# Fitting an antibody to a phage tail assembly protein

The surface this antibody covers is mostly helical, with hydrophobic side chains lying among charged ones and a loop near the N-terminus alongside. It belongs to a phage tail assembly protein from Sphingomonadaceae. All structures and outcomes here are computed, not measured, so real binding may differ.

The target: MELNDQMPSVDDLPEEMVITFRKLLTLGEISYDQIVLREPTALQVTQWDKLSGVEADIVAVSIVSGIPKPAVEKLPIRDLIKASRFIASFLG

The starting antibody variable domains: VH: QVQLVQSGAEVKKPGSSVKVSCKASGYVSRHDYTNWVRQAPGQGLEWMGRVFPSYDHTDYAEKFKKRVTITADKSTSTAYMELSSLRSEDTAVYYCARDVGDTDVPIYWGQGTLVTVSS VL: EIVLTQSPDFQSVTPKEKVTITCSANSAIKEVYWYQQKPDQSPKLWVHGTSKLASGVPSRFSGSGSGTDFTLTINSLEAEDAATYYCHHIDDDTQTFGGGTKVEIK

Modelled complex:
């Protein structure tokens, strides 16, 4: 039975995503050259499930990556999109 | 299970603008891009750009960057593509297409909208 | 900027024969996607990530390649395979299509 002929298999989701920044994210004297994201736990999801929009995405990326929220707020928009789409792929 | 329904065919004069709509229904995620791709008669596919509605973030192909505006209305799950300063070579079928998951691959396609530019 | 060149532009092939479609990039890329389009229809994703067949695509199709050279193969052409096939490349903020290869039944 074909449920969706135009959709890739969900079995192709990677265990983690690494986003390496073109330039360092700096928060005070601390710098980040990448973020690492993995499938969120149910407990982690509860920390943003009542937020919406960009705020929810920033909090989700912060919780899942362990990177402080103020640093995540400095991400280029394309990197935030990549991170958010990866996290959301496990929830849908 | 996303369905995309586009606005109807249009006939336009050179120098005018056209705005094509693309309404999504079904399991619509706020984390999906909506892409616009056109196809001139007898020609190949040409990517025009995309919008990420949640952030109103757009990417445009360089060829169209000065004449195209892609927008989205989150409340109606509708994306729009407006092409200005129309010329006869802009005669084409305009498709919207949504990706899904963490890939940028357009998977769900609208039925296409024929835009004819003639005097 | 990546440019994809497909070859041939057109093939007329006897039923049950092998069809080979090539897609060459002007510089090395990670992967391509393939779309099938029939007249008056929207494109359909056919091959994901160079070699993964989309759901419902018959096993007579295969994709391969790396670097600058990619291939879509139909090992035994069926009537319903007559269509135009496009290779497609996706970058961070741009996407490109090859010029297409039209396949007809002879």
């Amino acid at each position: 039975m074909e449920l969706n002929d135009q959709m890739p298999s969900v079995d192709d989701l990677p265990e983690e995503m690494v986003i390496t920044f073109r330039k360092l994210l700096t928060l005070g004297e601390i710098s980040y050259d990448q973020i690492v994201l993995r499938e969120p736990t149910a407990l982690q999801v509860t920390q943003w499930d009542k937020l919406s929009g960009v705020e929810a995405d920033i909090v989700a990326v912060s919780i899942v990556s362990g990177i402080p929220k103020p640093a995540v707020e400095k991400l280029p928009i394309r990197d935030l999109i990549k991170a958010s789409r990866f996290i959301a792929s496990f929830l849908g | 299970q996303v369905q995309l329904v586009q606005s109807g065919a249009e006939v336009k004069k050179p120098g005018s603008s056209v705005k094509v709509s693309c309404k999504a229904s079904g399991y619509v995620s706020r984390h999906d891009y909506t892409n616009w791709v056109r196809q001139a008669p007898g020609q190949g596919l040409e990517w025009m750009g995309r919008v990420f509605p949640s952030y109103d973030h757009t990417d445009y192909a360089e060829k169209f960057k000065k004449r195209v505006t892609i927008t989205a209305d989150k409340s109606t799950s509708t994306a729009y593509m407006e092409l200005s300063s129309l010329r006869s070579e802009d005669t084409a079928v305009y498709y919207c297409a949504r990706d899904v998951g963490d890939t940028d691959v357009p998977i769900y396609w609208g039925q296409g909208t024929l835009v004819t530019v003639s005097s | 900027e990546i440019v994809l060149t497909q070859s041939p532009d057109f093939q007329s092939v006897t039923p049950k024969e092998k069809v080979t479609i090539t897609c060459s990039a002007n510089s090395a890329i990670k992967e391509v996607y393939w779309y099938q389009q029939k007249p008056d229809q929207s494109p359909k994703l056919w091959v994901h990530g160079t070699s993964k067949l989309a759901s419902g695509v018959p096993s007579r199709f295969s994709g391969s390649g790396s670097g600058t050279d990619f291939t879509l193969t139909i090992n035994s052409l069926e009537a319903e395979d007559a269509a135009t096939y496009y290779c497609h490349h996706i970058d961070d903020d741009t996407q490109t299509f090859g010029g297409g290869t039209k396949v007809e039944i002879k």

Numbering runs sequentially along each chain, without a standard antibody scheme. Each variant is made from the incumbent, the best design so far, and compared with it.

## Heavy-chain His31 to Thr and Asp59 to Phe, light-chain Ser55 to Ala

Heavy-chain His31 hydrogen-bonds to target Asp57 and Arg85 and rests against Ser84 and Ala88. Heavy-chain Asp59 grazes target Arg78, while light-chain Ser55 pairs backbones with target Asp5.

With all three replaced, predicted binding is much weaker. The antibody cannot be placed reliably on the target, so no contacts are available to explain why.

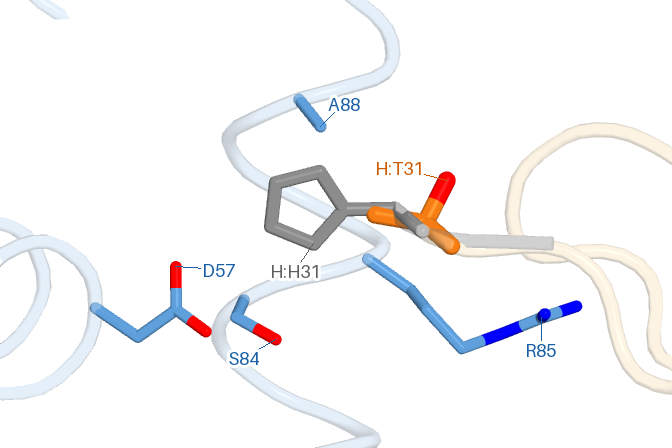
Heavy-chain His31 (gray) to Thr (orange), with target Asp57, Ser84, Arg85 and Ala88 in blue. Each close-up shows one of several predicted models, with close polar atoms joined by dashes; the text counts only contacts that most of the models share.

## Heavy-chain Tyr55 to Ile, Asp99 to Glu and Asp102 to Gly

Heavy-chain Tyr55 lies against target Val54, Ile77, Leu80 and Ile81 and hydrogen-bonds to Asp57. Heavy-chain Asp99 forms a salt bridge with target Arg85, and heavy-chain Asp102 contacts that arginine and target Phe86.

Predicted affinity decreases sharply. The glutamate keeps the bridge, but the isoleucine loses target Asp57 and Leu80, and the glycine makes only faint contact. Either loss could contribute.

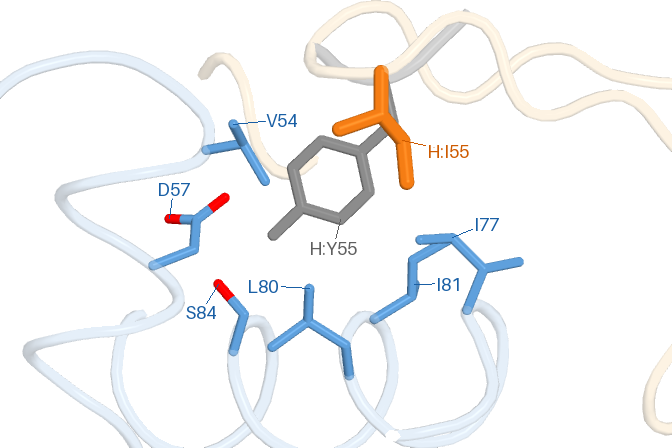
Heavy-chain Tyr55 to Ile, with target Val54, Asp57, Ile77, Leu80 and Ile81.

## Heavy-chain Tyr33 to Glu

This tyrosine, in CDR-H1, leans on target Ile81 and Arg85. Replacing it is computed to be strongly unfavorable.

Glutamate forms salt bridges with target Arg78 and Arg85 but gives up Ile81. Complementary charge apparently cannot make up for the ring's packing.

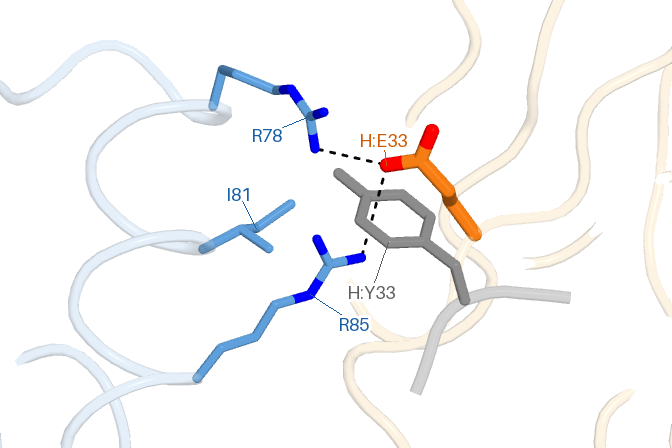
Heavy-chain Tyr33 to Glu, with target Arg78, Ile81 and Arg85.

## Heavy-chain Tyr108 to Gln

At the end of CDR-H3, this tyrosine hydrogen-bonds to target Asn4. Predicted affinity is about the same with glutamine, and the incumbent stays.

The new side chain hardly reaches Asn4, suggesting that the bond adds little.

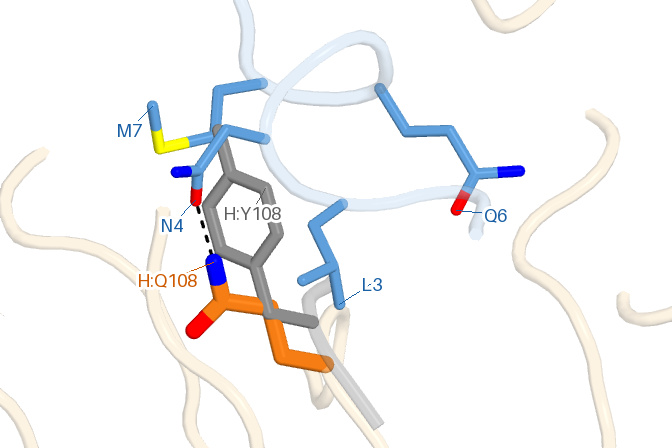
Heavy-chain Tyr108 to Gln, with target Leu3, Asn4, Gln6 and Met7.

## Heavy-chain Asp99 to His

This CDR-H3 aspartate pairs with the positive charge of target Arg85. With histidine, predicted binding is weaker.

Histidine finds no lasting contact, and other heavy-chain residues lose some packing against target Met7, Leu80 and Ile81. The salt bridge may help seat the surrounding loops.

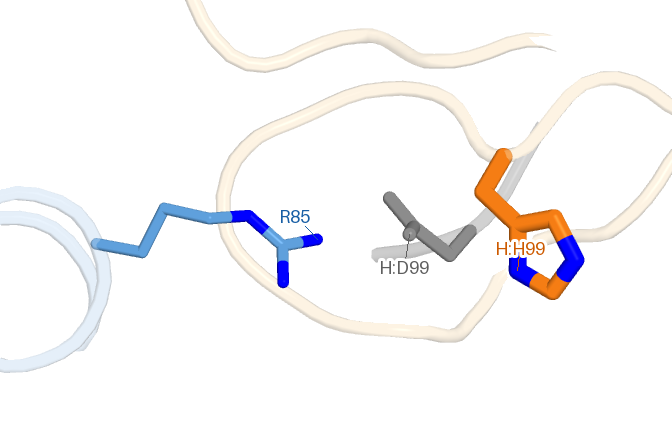
Heavy-chain Asp99 to His, with target Arg85.

## Heavy-chain Arg30 to Val

From CDR-H1, this arginine forms a salt bridge with target Asp57 and a hydrogen bond to the Gly53 backbone. Predicted affinity is lower after the substitution.

Valine holds neither partner, probably because it lacks both the reach and the charged tip.

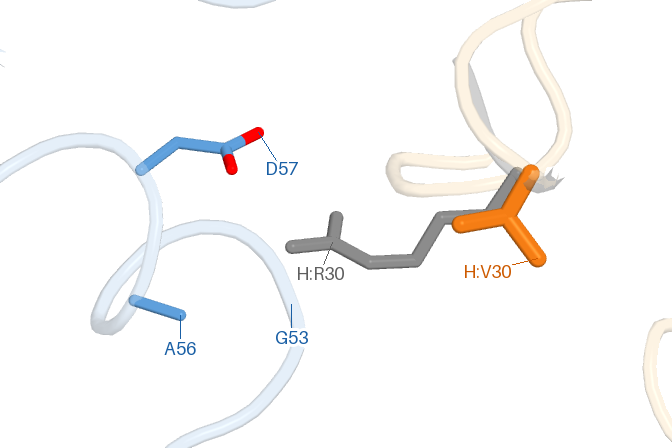
Heavy-chain Arg30 to Val, with target Gly53, Ala56 and Asp57.

## Heavy-chain His57 to Phe

This CDR-H2 histidine sits against target Ile77 and Ile81. Predicted affinity increases with phenylalanine, and the variant becomes the incumbent.

The new ring keeps both isoleucines and adds target Arg78, although light-chain Asp93 loses its salt bridge to that arginine. Broader contact along the helix may explain the gain.

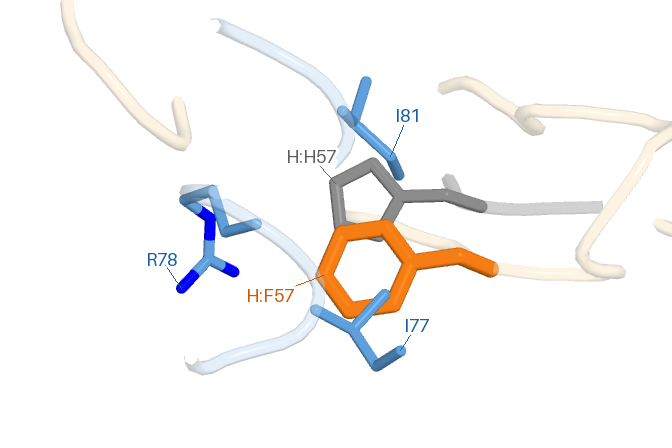
Heavy-chain His57 to Phe, with target Ile77, Arg78 and Ile81.

## Heavy-chain Tyr27 to Asn, His31 to Ser and Tyr55 to Trp

Heavy-chain Tyr27 hydrogen-bonds to the backbone of target Gly92. Heavy-chain His31 and Tyr55 both bond to target Asp57 and lie against the helical surface.

Predicted binding is far weaker. Tryptophan preserves its predecessor's contacts, but asparagine loses target Gly92, and serine retains only a backbone bond to target Arg85. Heavy-chain Arg30 also releases target Gly53. A loosened CDR-H1 is a plausible cause, though the bulkier tryptophan cannot be ruled out.

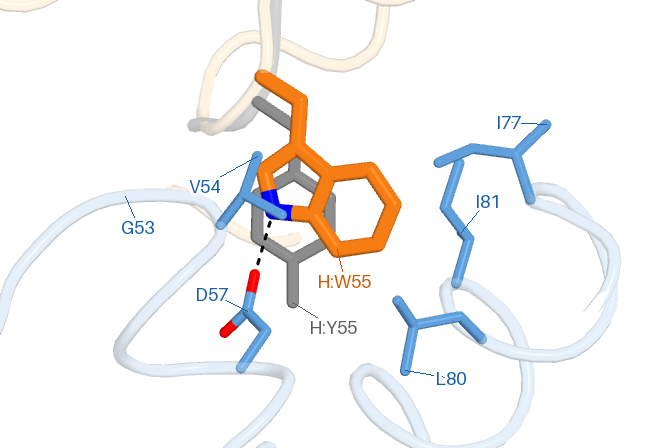
Heavy-chain Tyr55 to Trp, with target Val54, Asp57, Ile77 and Ile81, the old binder overlaid on the new pose.

## Heavy-chain Pro106 to Leu

This CDR-H3 proline has no persistent contact with the target. Predicted affinity is essentially unchanged, so the substitution is not kept.

Leucine finds no partner either, which likely explains the tolerance.

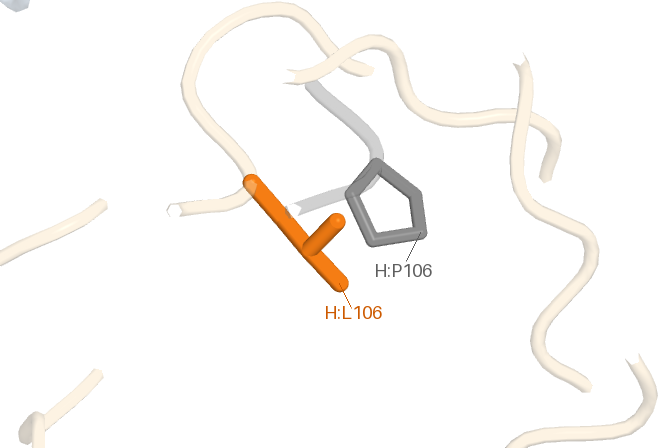
Heavy-chain Pro106 to Leu, with no target residue near enough to draw.

## Heavy-chain Tyr33 to Phe and Phe52 to Val, light-chain Leu53 to Thr

Both heavy-chain rings press against target Ile81 and Arg85, while light-chain Leu53 has no regular target partner. The combination is computed to be highly unfavorable.

The new phenylalanine keeps only Ile81, valine just brushes it, and threonine remains unengaged. Lost packing around target Arg85 may be responsible, but the substitutions' effects cannot be separated.

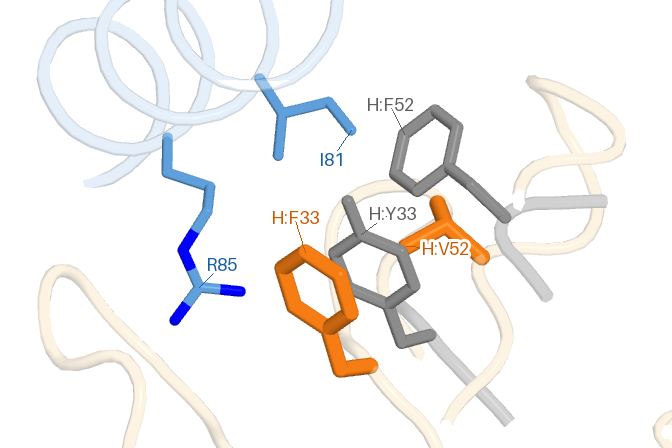
Heavy-chain Tyr33 to Phe and Phe52 to Val, with target Ile81 and Arg85.

## Heavy-chain Gly101 to Ala

This CDR-H3 glycine only skims target Arg85 and Ser89. With alanine, predicted binding is stronger, making this the new incumbent.

Alanine settles against both residues, and heavy-chain Val100 gains a backbone hydrogen bond to target Arg85. The methyl group probably fills a small gap and may also stiffen the loop.

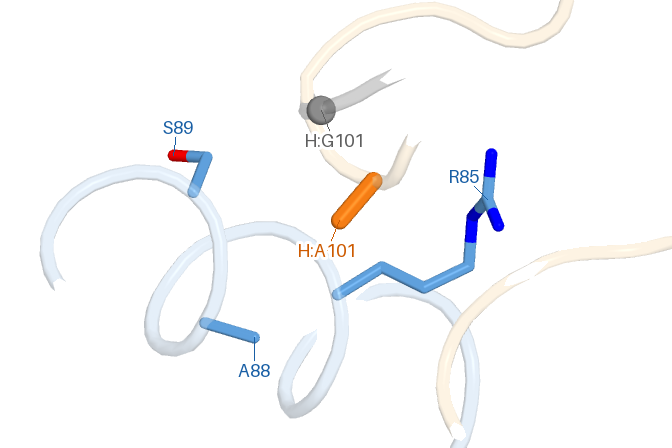
Heavy-chain Gly101 to Ala, with target Arg85, Ala88 and Ser89.

## Heavy-chain Tyr33 to Asn

In the incumbent, this tyrosine still spans target Ile81 and Arg85. Predicted affinity is much lower with asparagine.

The short amide scarcely reaches Arg85, and heavy-chain Phe52 loses that arginine too. As with glutamate, a smaller polar group seems a poor replacement for the ring.

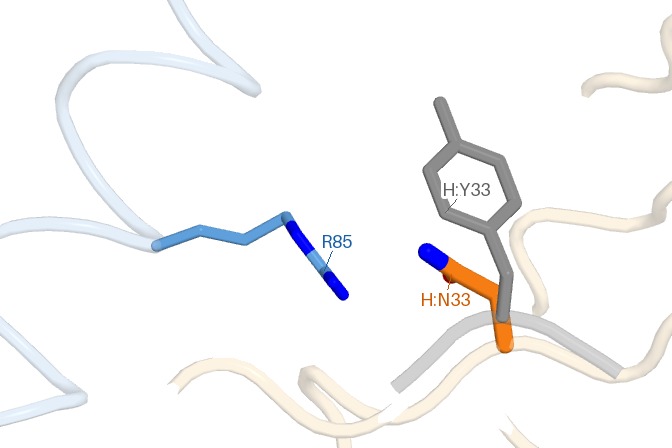
Heavy-chain Tyr33 to Asn, with target Arg85, the old binder overlaid on the new pose.

## Heavy-chain Tyr55 to Pro and Phe57 to Leu, light-chain Asp93 to Leu

Both heavy-chain rings cover target Ile77 and Ile81, with the tyrosine also reaching Val54, Asp57 and Leu80. Target Arg78 meets the phenylalanine and, faintly, light-chain Asp93.

Predicted affinity decreases steeply. Each leucine keeps its predecessor's contacts, whereas proline retains only target Val54 and Ile77. That makes proline the likeliest cause, though it is not tested alone.

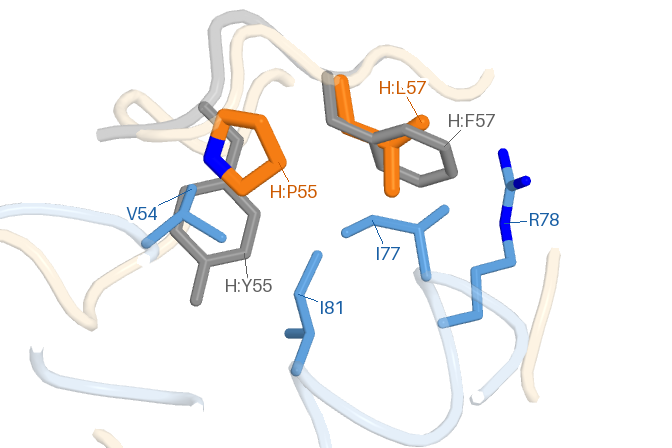
Heavy-chain Tyr55 to Pro and Phe57 to Leu, with target Val54, Ile77, Arg78 and Ile81, the old binder overlaid on the new pose.

## Heavy-chain Tyr27 to Met, Arg30 to Tyr and Ala101 to Asp

Heavy-chain Tyr27 bonds to target Gly92, and heavy-chain Arg30 to target Gly53 and Asp57. The alanine nestles against target Arg85 and Ser89.

Together, the substitutions are computed to be very unfavorable. Both CDR-H1 positions lose their bonds, while aspartate contacts target Leu13 and bonds to Arg85 through its backbone. Given the earlier valine variant, removing heavy-chain Arg30 probably explains part of the cost.

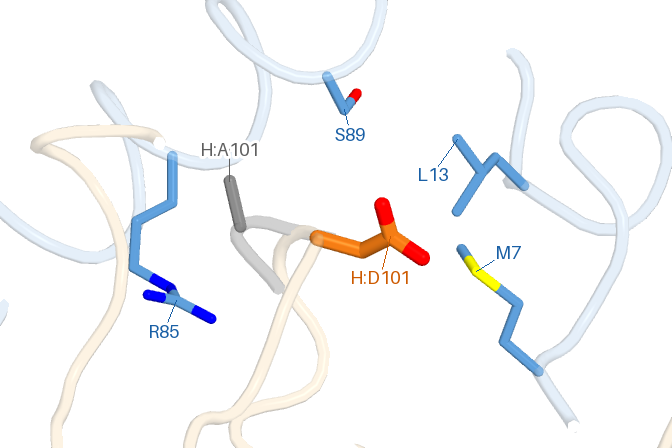
Heavy-chain Ala101 to Asp, with target Met7, Leu13, Arg85 and Ser89, the old binder overlaid on the new pose.

## Heavy-chain Asp32 to Ser, Asp102 to Arg and Asp104 to Val

Heavy-chain Asp32 grazes target Arg85, heavy-chain Asp102 rests on target Ser89, and heavy-chain Asp104 forms a salt bridge with Arg85. Predicted affinity is higher, and all three substitutions pass into the incumbent.

The new arginine stretches across target Met7, Pro8, Leu13 and Ser89, hydrogen-bonding to the Ser89 backbone. Valine trades the bridge for a backbone hydrogen bond, and the new serine stays peripheral. Wider coverage of the target's N-terminal region may drive the gain, though no single substitution can be credited.

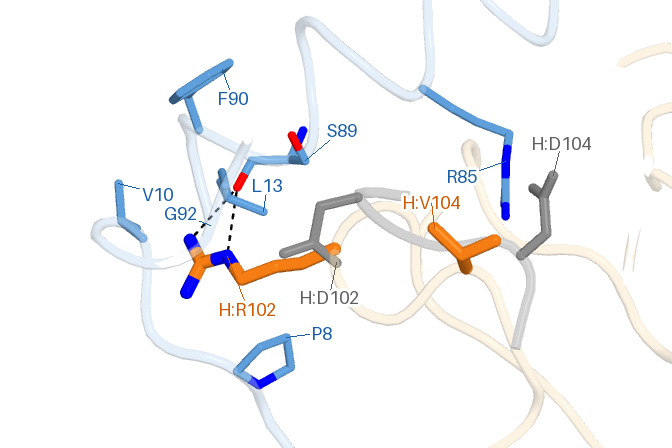
Heavy-chain Asp102 to Arg and Asp104 to Val, with target Pro8, Leu13, Arg85 and Ser89, the old binder overlaid on the new pose.

## Heavy-chain Arg102 to Tyr

This arginine links target Met7, Pro8 and Leu13 with Ser89. Predicted binding is weaker when tyrosine takes its place.

The ring keeps Leu13 and Ser89 but misses Met7 and Pro8, and heavy-chain Val104 loses its bond to target Arg85. Arginine's long, flexible side chain seems to fit better.

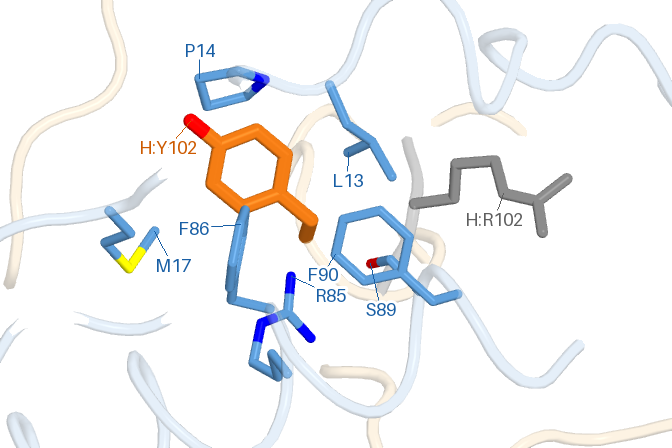
Heavy-chain Arg102 to Tyr, with target Leu13, Arg85, Ser89 and Phe90.

## Heavy-chain Phe52 to Met

This CDR-H2 ring contacts target Ile81 and Arg85. Predicted affinity holds roughly level, and the incumbent remains.

Methionine keeps both contacts, unlike the earlier valine, so hydrophobic reach may matter more here than aromaticity.

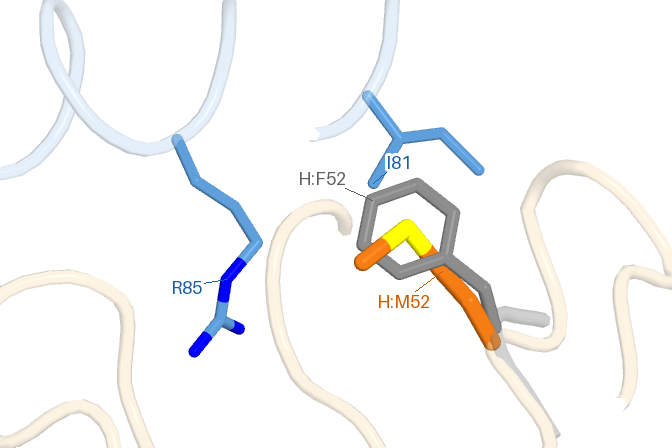
Heavy-chain Phe52 to Met, with target Ile81 and Arg85.

## Heavy-chain Phe57 to Glu

This phenylalanine covers target Ile77, Arg78 and Ile81. Its replacement is computed to be about neutral and is not carried forward.

Glutamate still touches both isoleucines and forms a salt bridge with Arg78. Engaging that arginine, by packing or by charge, may be what both residues offer over the original histidine.

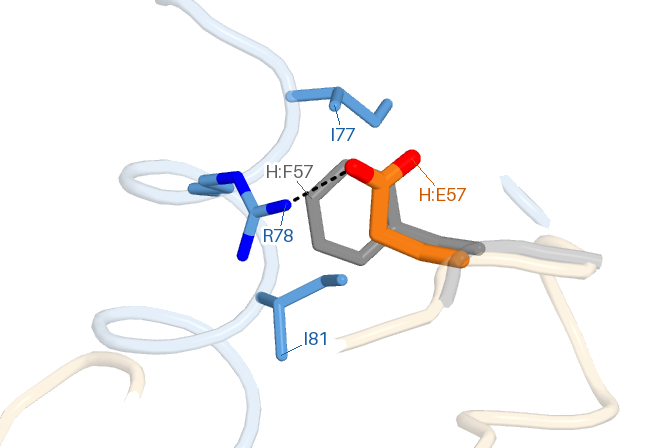
Heavy-chain Phe57 to Glu, with target Ile77, Arg78 and Ile81.

## What this target wants from a binder

The best design overall carries heavy-chain Asp32 to Ser, His57 to Phe, Gly101 to Ala, Asp102 to Arg and Asp104 to Val. Its predicted binding is much stronger than the starting antibody's, and its interface is modelled with confidence.

Its sequence: VH: QVQLVQSGAEVKKPGSSVKVSCKASGYVSRHSYTNWVRQAPGQGLEWMGRVFPSYDFTDYAEKFKKRVTITADKSTSTAYMELSSLRSEDTAVYYCARDVARTVVPIYWGQGTLVTVSS VL: EIVLTQSPDFQSVTPKEKVTITCSANSAIKEVYWYQQKPDQSPKLWVHGTSKLASGVPSRFSGSGSGTDFTLTINSLEAEDAATYYCHHIDDDTQTFGGGTKVEIK

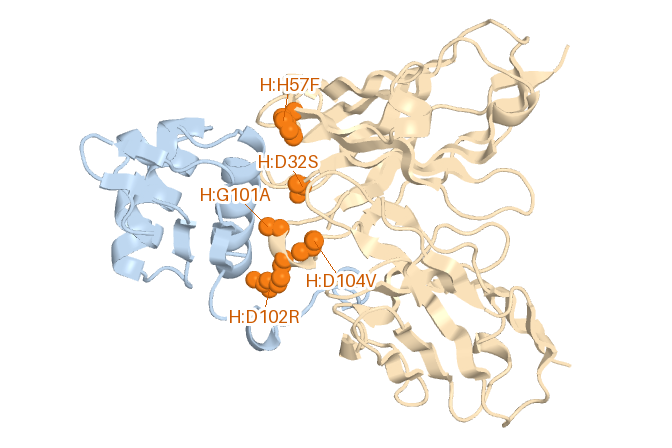
The final complex, with the target pale blue, the binder pale orange and side chains that differ from the start as orange spheres.

The predictions favor surrounding target Ile81 and Arg85. On the heavy chain, that means tyrosine at 33, a sizeable hydrophobic residue at 52, an acid at 99, and alanine over glycine at 101.

Toward target Asp57, they favor heavy-chain Arg30. Heavy-chain His31 and Tyr55 also look worth keeping, though they are changed only in combinations. Heavy-chain position 57 accepts phenylalanine or glutamate, both of which engage target Arg78 and its neighboring isoleucines. At heavy-chain 102, the predictions prefer an arginine that reaches the target's N-terminal loop.

They argue against smaller polar residues at heavy-chain 33 and against removing the salt bridges at heavy-chain 30 and 99. Charge matching alone is a poor guide: beside target Arg85, predicted affinity decreases when an acid displaces a well-packed ring, yet increases in a variant that sheds acids and covers more of the surface.